The starting design is a nanobody modelled against coenzyme PQQ synthesis protein D (PqqD) from Eubacteriales.

Target: MDKFARQIIYSNNNVNKFFLSPYIDIEIGDDGIIVERSDDGKFIMLGNHDTSSMLRILRDLREGVTFDELKKKVEIELNEEDALTWIRALYQKGIIE

Starting nanobody: QVQLQESGGGLVQAGGSLRLSCAASGRTSSINAMGWFRQAPGKEREFVTAIRRNDGSTNYADSVKGRFTISRDNAKNTAYLQMNSLKPEDTAVYYCAGEILVSGGGLFDPDYWGQGTQVTVSS

Residues are numbered sequentially along each chain, not by an antibody scheme. The nanobody's CDR3 runs alongside a target strand, pairing backbone to backbone with F43 and M45, while its I100 and L101 rest against the target helix spanning T85 to K93. CDR1 and the N-terminus meet an acidic stretch of the target around E80, E81 and D82.

None of these nanobodies has been made or assayed, so every structure and binding effect here is a prediction. Each mutant is built on, and compared with, the best design so far, called the template.

## Mutant 1: R27K

Swapping R27K in CDR1 leaves predicted affinity about level. The arginine hydrogen-bonds to the target's N79 and E81 and lies against both. Lysine instead bonds to the backbone of the target's E77 and leans on L78, while the binder's T28 and S30 lose side-chain bonds to the target's E80. A flexible, positive side chain seems able to find other partners in this acidic region. The template keeps R27.

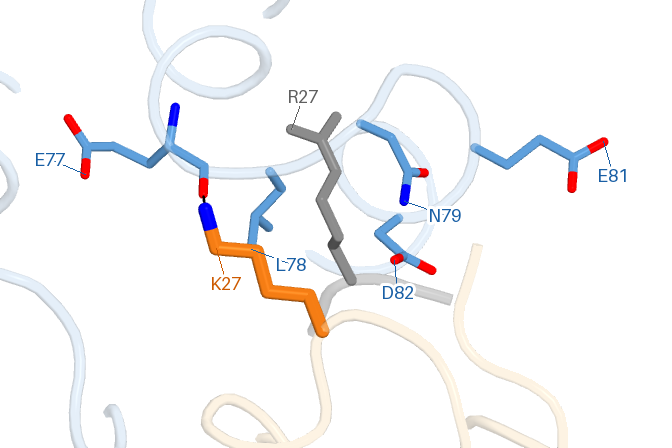
R27K near the target's E77, L78, N79 and E81, with the old side chain in gray, the new one in orange and target residues in blue. Dashes in these pictures mark polar contacts in a single prediction; the discussion ignores those that don't recur across predictions.

## Mutant 2: V102S and G104K

With V102S and G104K, the design comes out behind in the prediction. These CDR3 positions make the backbone bonds to the target's M45 and F43, and the mutant has no reliable pose. Serine favors strand geometry less than valine does, and lysine adds bulk and charge, so either could upset the pairing. Both swaps are dropped.

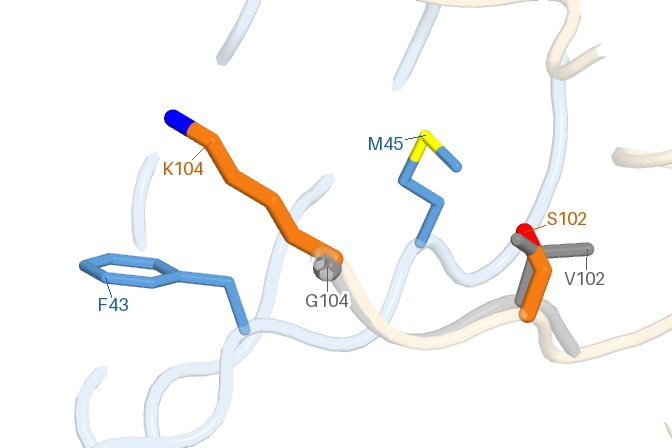
V102S and G104K beside the target's F43 and M45.

## Mutant 3: R27T and G104Y

Combine R27T with G104Y and predicted affinity falls. No convincing complex emerges to show why. Threonine lacks the reach and charge that arginine offers the target's N79 and E81, and tyrosine may crowd the backbone pairing with its F43. The template stands.

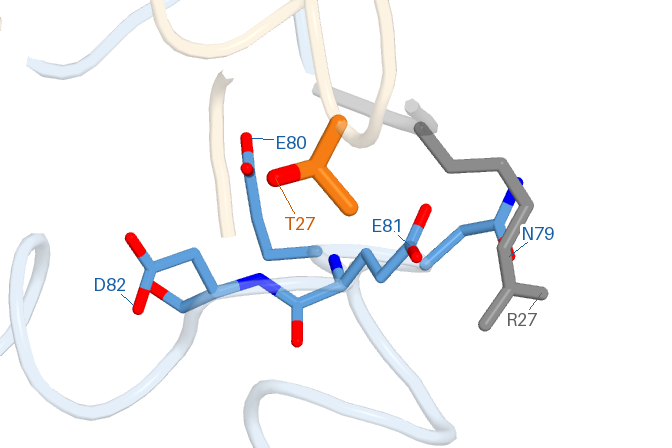
R27T laid onto the template's pose, near the target's N79, E80, E81 and D82.

## Mutant 4: N32R and E99Q

The pair N32R and E99Q also comes out behind in the prediction. In the template, N32 only grazes the target from M45 to N48, and E99 forms a salt bridge with the target's K93. Glutamine gives up the charge that bridge needs, and arginine may be too long for position 32. The mutant's placement is uncertain, either swap could be responsible, and neither is kept.

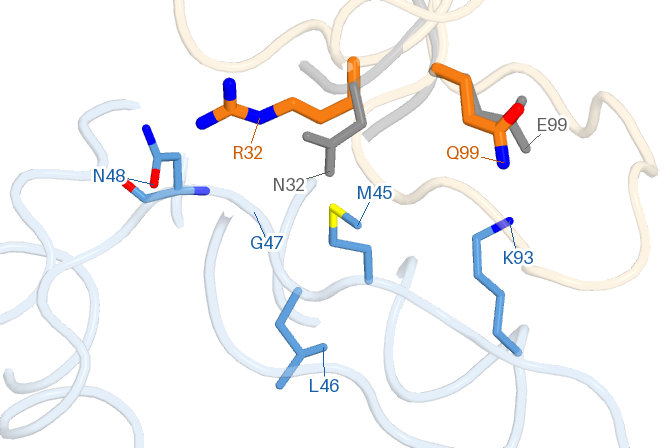
N32R and E99Q with the target's M45 to N48 and K93.

## Mutant 5: L101F and G104S

Predicted affinity rises with L101F and G104S. Leucine 101 sits among the target's I44, L46, A89, L90 and K93, a largely hydrophobic pocket between strand and helix. Phenylalanine trades I44 for W86, and its backbone gains a hydrogen bond to K93. The larger ring plausibly fills the space better.

Serine 104 preserves the pairing with the target's F43, adds a side-chain bond to that residue's backbone and nestles against it. Both swaps make chemical sense, though this mutant cannot divide the credit. It becomes the template.

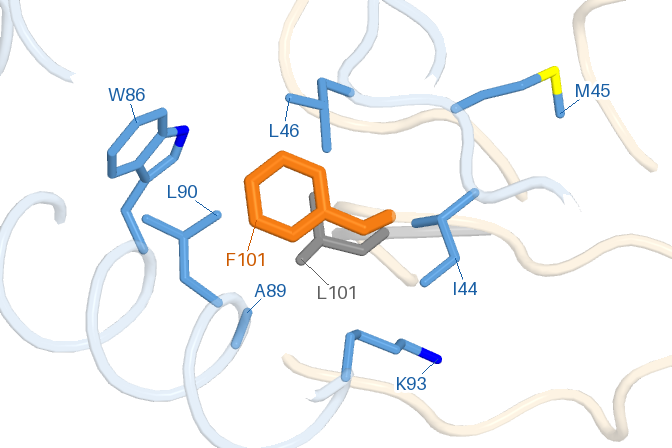
L101F among the target's I44, L46, W86, A89, L90 and K93.

## Mutant 6: Y112R

The single swap Y112R sends predicted affinity sharply down. This CDR3 tyrosine hydrogen-bonds to the target's D82 and lies against T85. Arginine might look like a good partner for an aspartate, yet the model can no longer place the nanobody with confidence. The spot probably values a flat ring with a well-placed hydroxyl over a matching charge. Y112 stays.

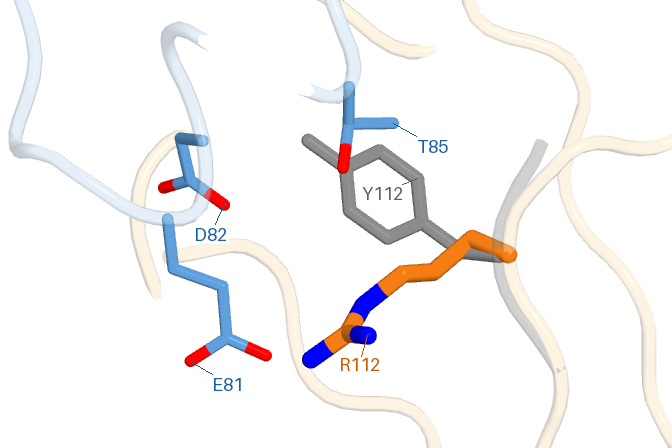
Y112R laid onto the template's pose, near the target's E81, D82 and T85.

## Mutant 7: N32T and S104R

Together, N32T and S104R put the design far behind in the prediction, without a dependable pose. Arginine cannot reproduce serine's short bond to the backbone of the target's F43, and it brings positive charge near the target's K42. That is a plausible cause, but threonine's branching beside the target's M45 to G47 could matter too. The template is unchanged.

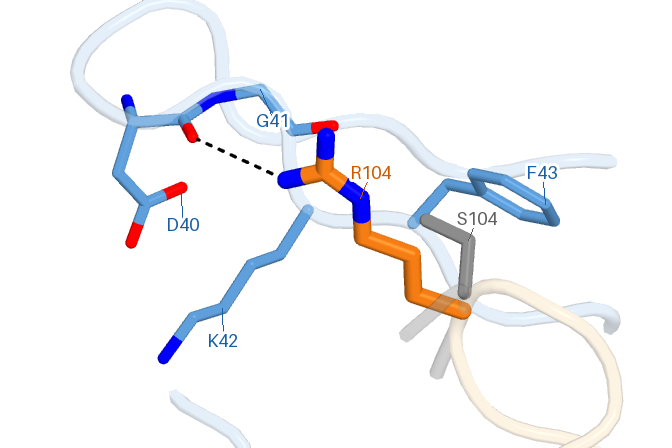
S104R beside the target's D40, G41, K42 and F43.

## Mutant 8: N32A and F101T

With N32A and F101T, predicted affinity falls steeply and no binding mode is well defined. N32 only brushes the target, whereas F101 engages the target's L46, W86, A89, L90 and K93. A small, polar threonine would leave much of that pocket empty, making it the likelier culprit of the two. Both swaps are discarded.

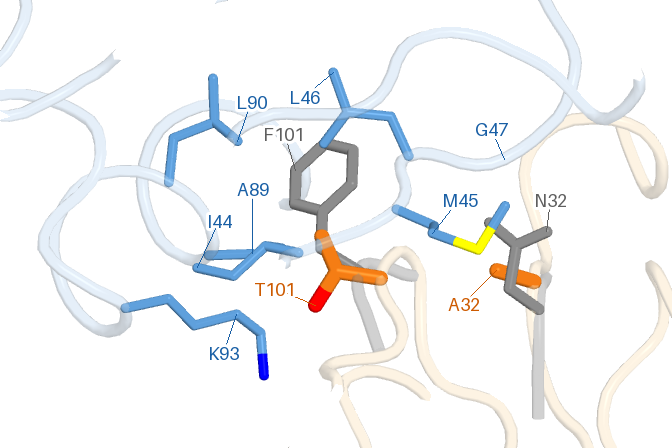
F101T and N32A with the target's I44 to G47, A89, L90 and K93.

## Mutant 9: F101Y

On its own, F101Y comes out far behind in the prediction. Tyrosine adds just a hydroxyl to the ring, but the model loses any trustworthy pose. Presumably the pocket around the target's L46 and L90 has no room for that group, or no partner to compensate it for leaving water. The template keeps phenylalanine.

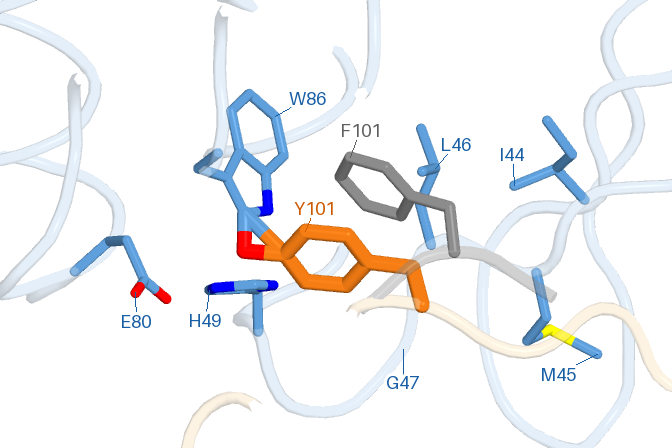
F101Y with the target's I44 to G47, H49, E80 and W86.

## Mutant 10: R53I and F101L

Predicted affinity falls when R53I in CDR2 is paired with F101L. R53 makes only glancing contact with the target's N48, and isoleucine finds no lasting partner. Leucine 101 regains the target's I44 but gives up W86. That fits a preference for the ring, although the change at 53 may contribute. Neither swap carries forward.

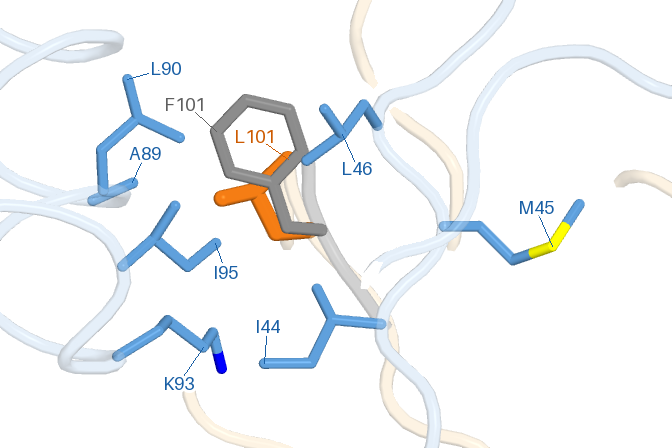
F101L among the target's I44, L46, A89, L90 and K93.

## Mutant 11: I100L

The CDR3 swap I100L comes out ahead in the prediction. Both side chains rest on the target's T85, W86 and A89, so the local contacts do not explain the gain. Moving the branch point one carbon outward may give a more comfortable fit on the helix. Nearby, the binder's R27 shifts toward the target's L78 backbone and N79, and F101 stops leaning on the target's K93. L100 joins the template.

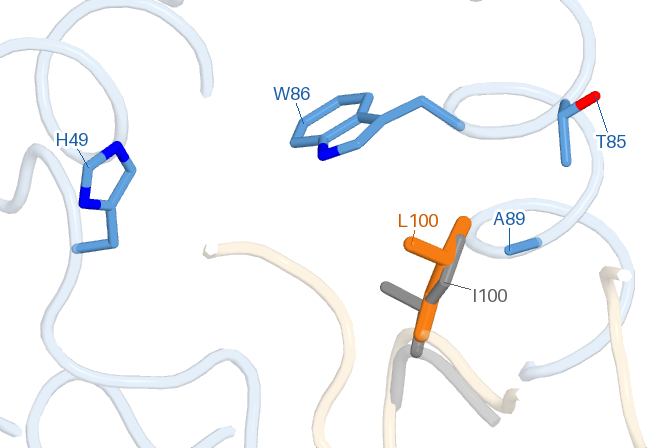
I100L beside the target's H49, T85, W86 and A89.

## Mutant 12: F101L

Made alone on the new template, F101L lowers predicted affinity by a wide margin. Leucine still reaches the target's L46, A89 and L90, and picks up K93, but it loses W86. The binder's R27 and N32 also lose bonds to the target's backbone. With no second swap involved, this shows that the model prefers phenylalanine here, probably because its ring spans the pocket to W86. F101 remains.

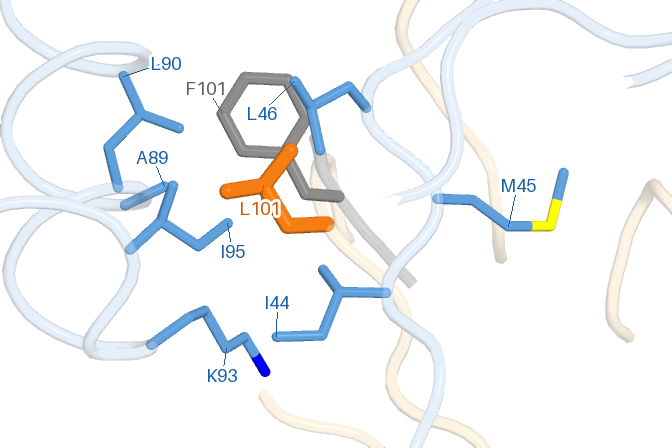
F101L with the target's I44, L46, A89, L90, K93 and I95.

## Mutant 13: F101L and D109Y

Pairing F101L with D109Y likewise leaves the design far behind in the prediction. Leucine again misses the target's W86. Position 109 in CDR3 only skims the target's K93, whether it is aspartate or tyrosine, so the added ring offers no evident substitute. F101L alone already causes a large drop, which leaves the effect of D109Y unclear. The template holds.

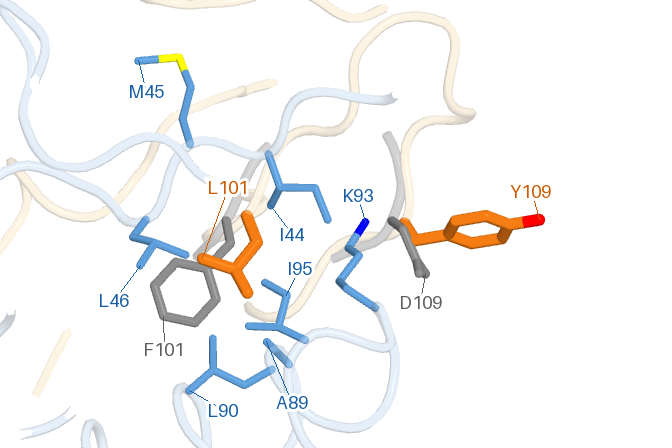
The F101L swap of this pair, near the target's I44, L46, A89, L90 and K93.

## Mutant 14: R27Q and N32S

Two CDR1 swaps, R27Q and N32S, bring predicted affinity down. In this template, R27 forms salt bridges with the target's D50 and E80 and hydrogen-bonds to H49. Neutral glutamine loses these, settling for the target's E77 backbone and L78. Serine 32, meanwhile, drops the bond that asparagine makes to the backbone of the target's L46. Either loss could account for the result, and both swaps are set aside.

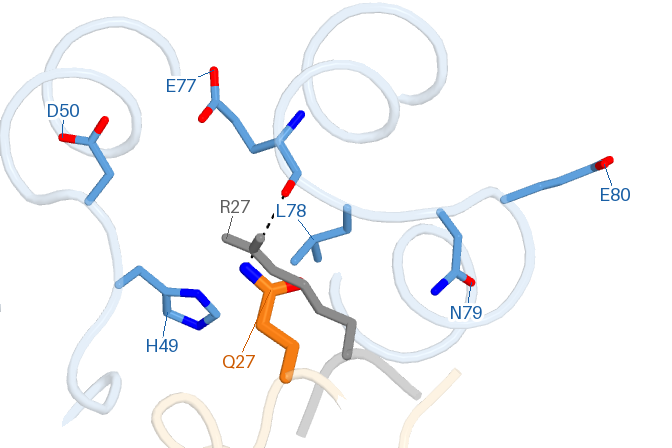
R27Q near the target's H49, D50 and E77 to E80.

## Mutant 15: S104K and Y112I

For S104K with Y112I, predicted affinity falls a long way, and the model finds no credible arrangement. Lysine replaces the compact serine on the target's F43, while isoleucine removes the ring lying against its D82 and T85. Every bulky residue tried at 104 has fared poorly, but always alongside another swap, so the case against them is suggestive only. The template keeps S104 and Y112.

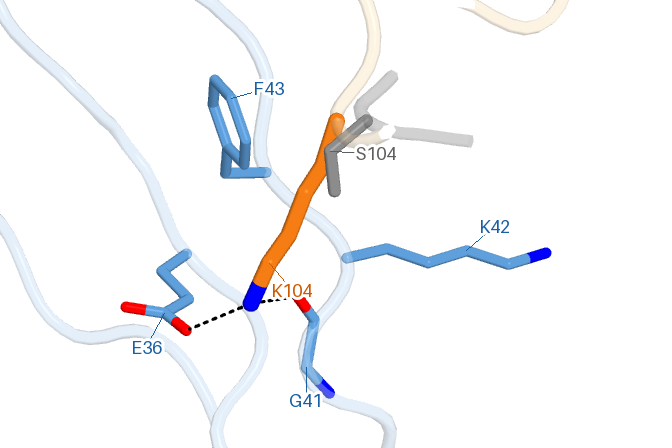
S104K beside the target's E36, G41, K42 and F43.

## Mutant 16: S29F and G105D

With S29F and G105D, the design comes out ahead in the prediction. Serine 29 in CDR1 touches and hydrogen-bonds to the target's H49. Phenylalanine reaches instead into a patch formed by the target's D50, M54, E77, L78 and W86, where the methionine, leucine and tryptophan offer nonpolar surface suited to a ring.

In CDR3, G105 has no consistent partner, but aspartate forms a salt bridge with the target's K42. Either new interaction, or both, could supply the gain. This mutant becomes the template.

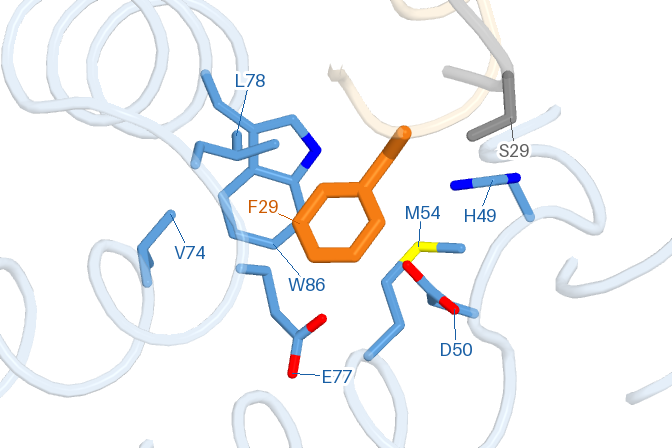
S29F with the earlier binder laid onto the new pose, among the target's H49, D50, M54, E77, L78 and W86.

## What this target favors

The best design overall is mutant 16, carrying S29F, I100L, L101F, G104S and G105D. It comes out far ahead of the starting nanobody in the prediction, with a confidently modelled interface.

Final nanobody: QVQLQESGGGLVQAGGSLRLSCAASGRTFSINAMGWFRQAPGKEREFVTAIRRNDGSTNYADSVKGRFTISRDNAKNTAYLQMNSLKPEDTAVYYCAGELFVSSDGLFDPDYWGQGTQVTVSS

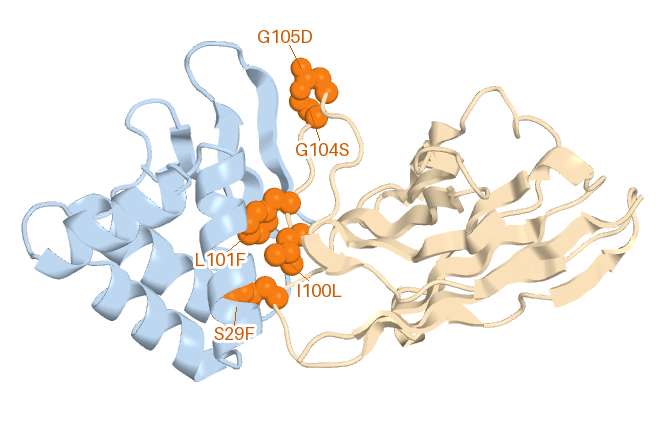
The whole final complex, with the target in pale blue, the binder in pale orange and side chains that differ from the start as orange spheres.

The predictions favor a hydrophobic center in CDR3: phenylalanine at binder position 101, between the target's L46 and its W86 to K93 helix, and leucine at 100 on that helix. Tyrosine at 112 serves the target's D82 and T85. These preferences have the firmest support, since single swaps test them.

The rest of the advice comes from paired swaps and modelled contacts. The predictions favor keeping the binder's V102 and a small serine at 104 paired with the target's M45 and F43, with N32 bonding to the same strand. They also favor a ring at 29, facing the target's M54, L78 and W86. Around the edges, charges are complementary: binder E99 meets target K93, D105 meets K42, R53 meets D31, and R27 meets D50 and E77. Lysine does about as well at 27 in the starting design.

The predictions most clearly disfavor a smaller side chain or an added hydroxyl at 101, and arginine at 112. More tentatively, they argue against bulk at 104 and against removing the charge at 27 or 99.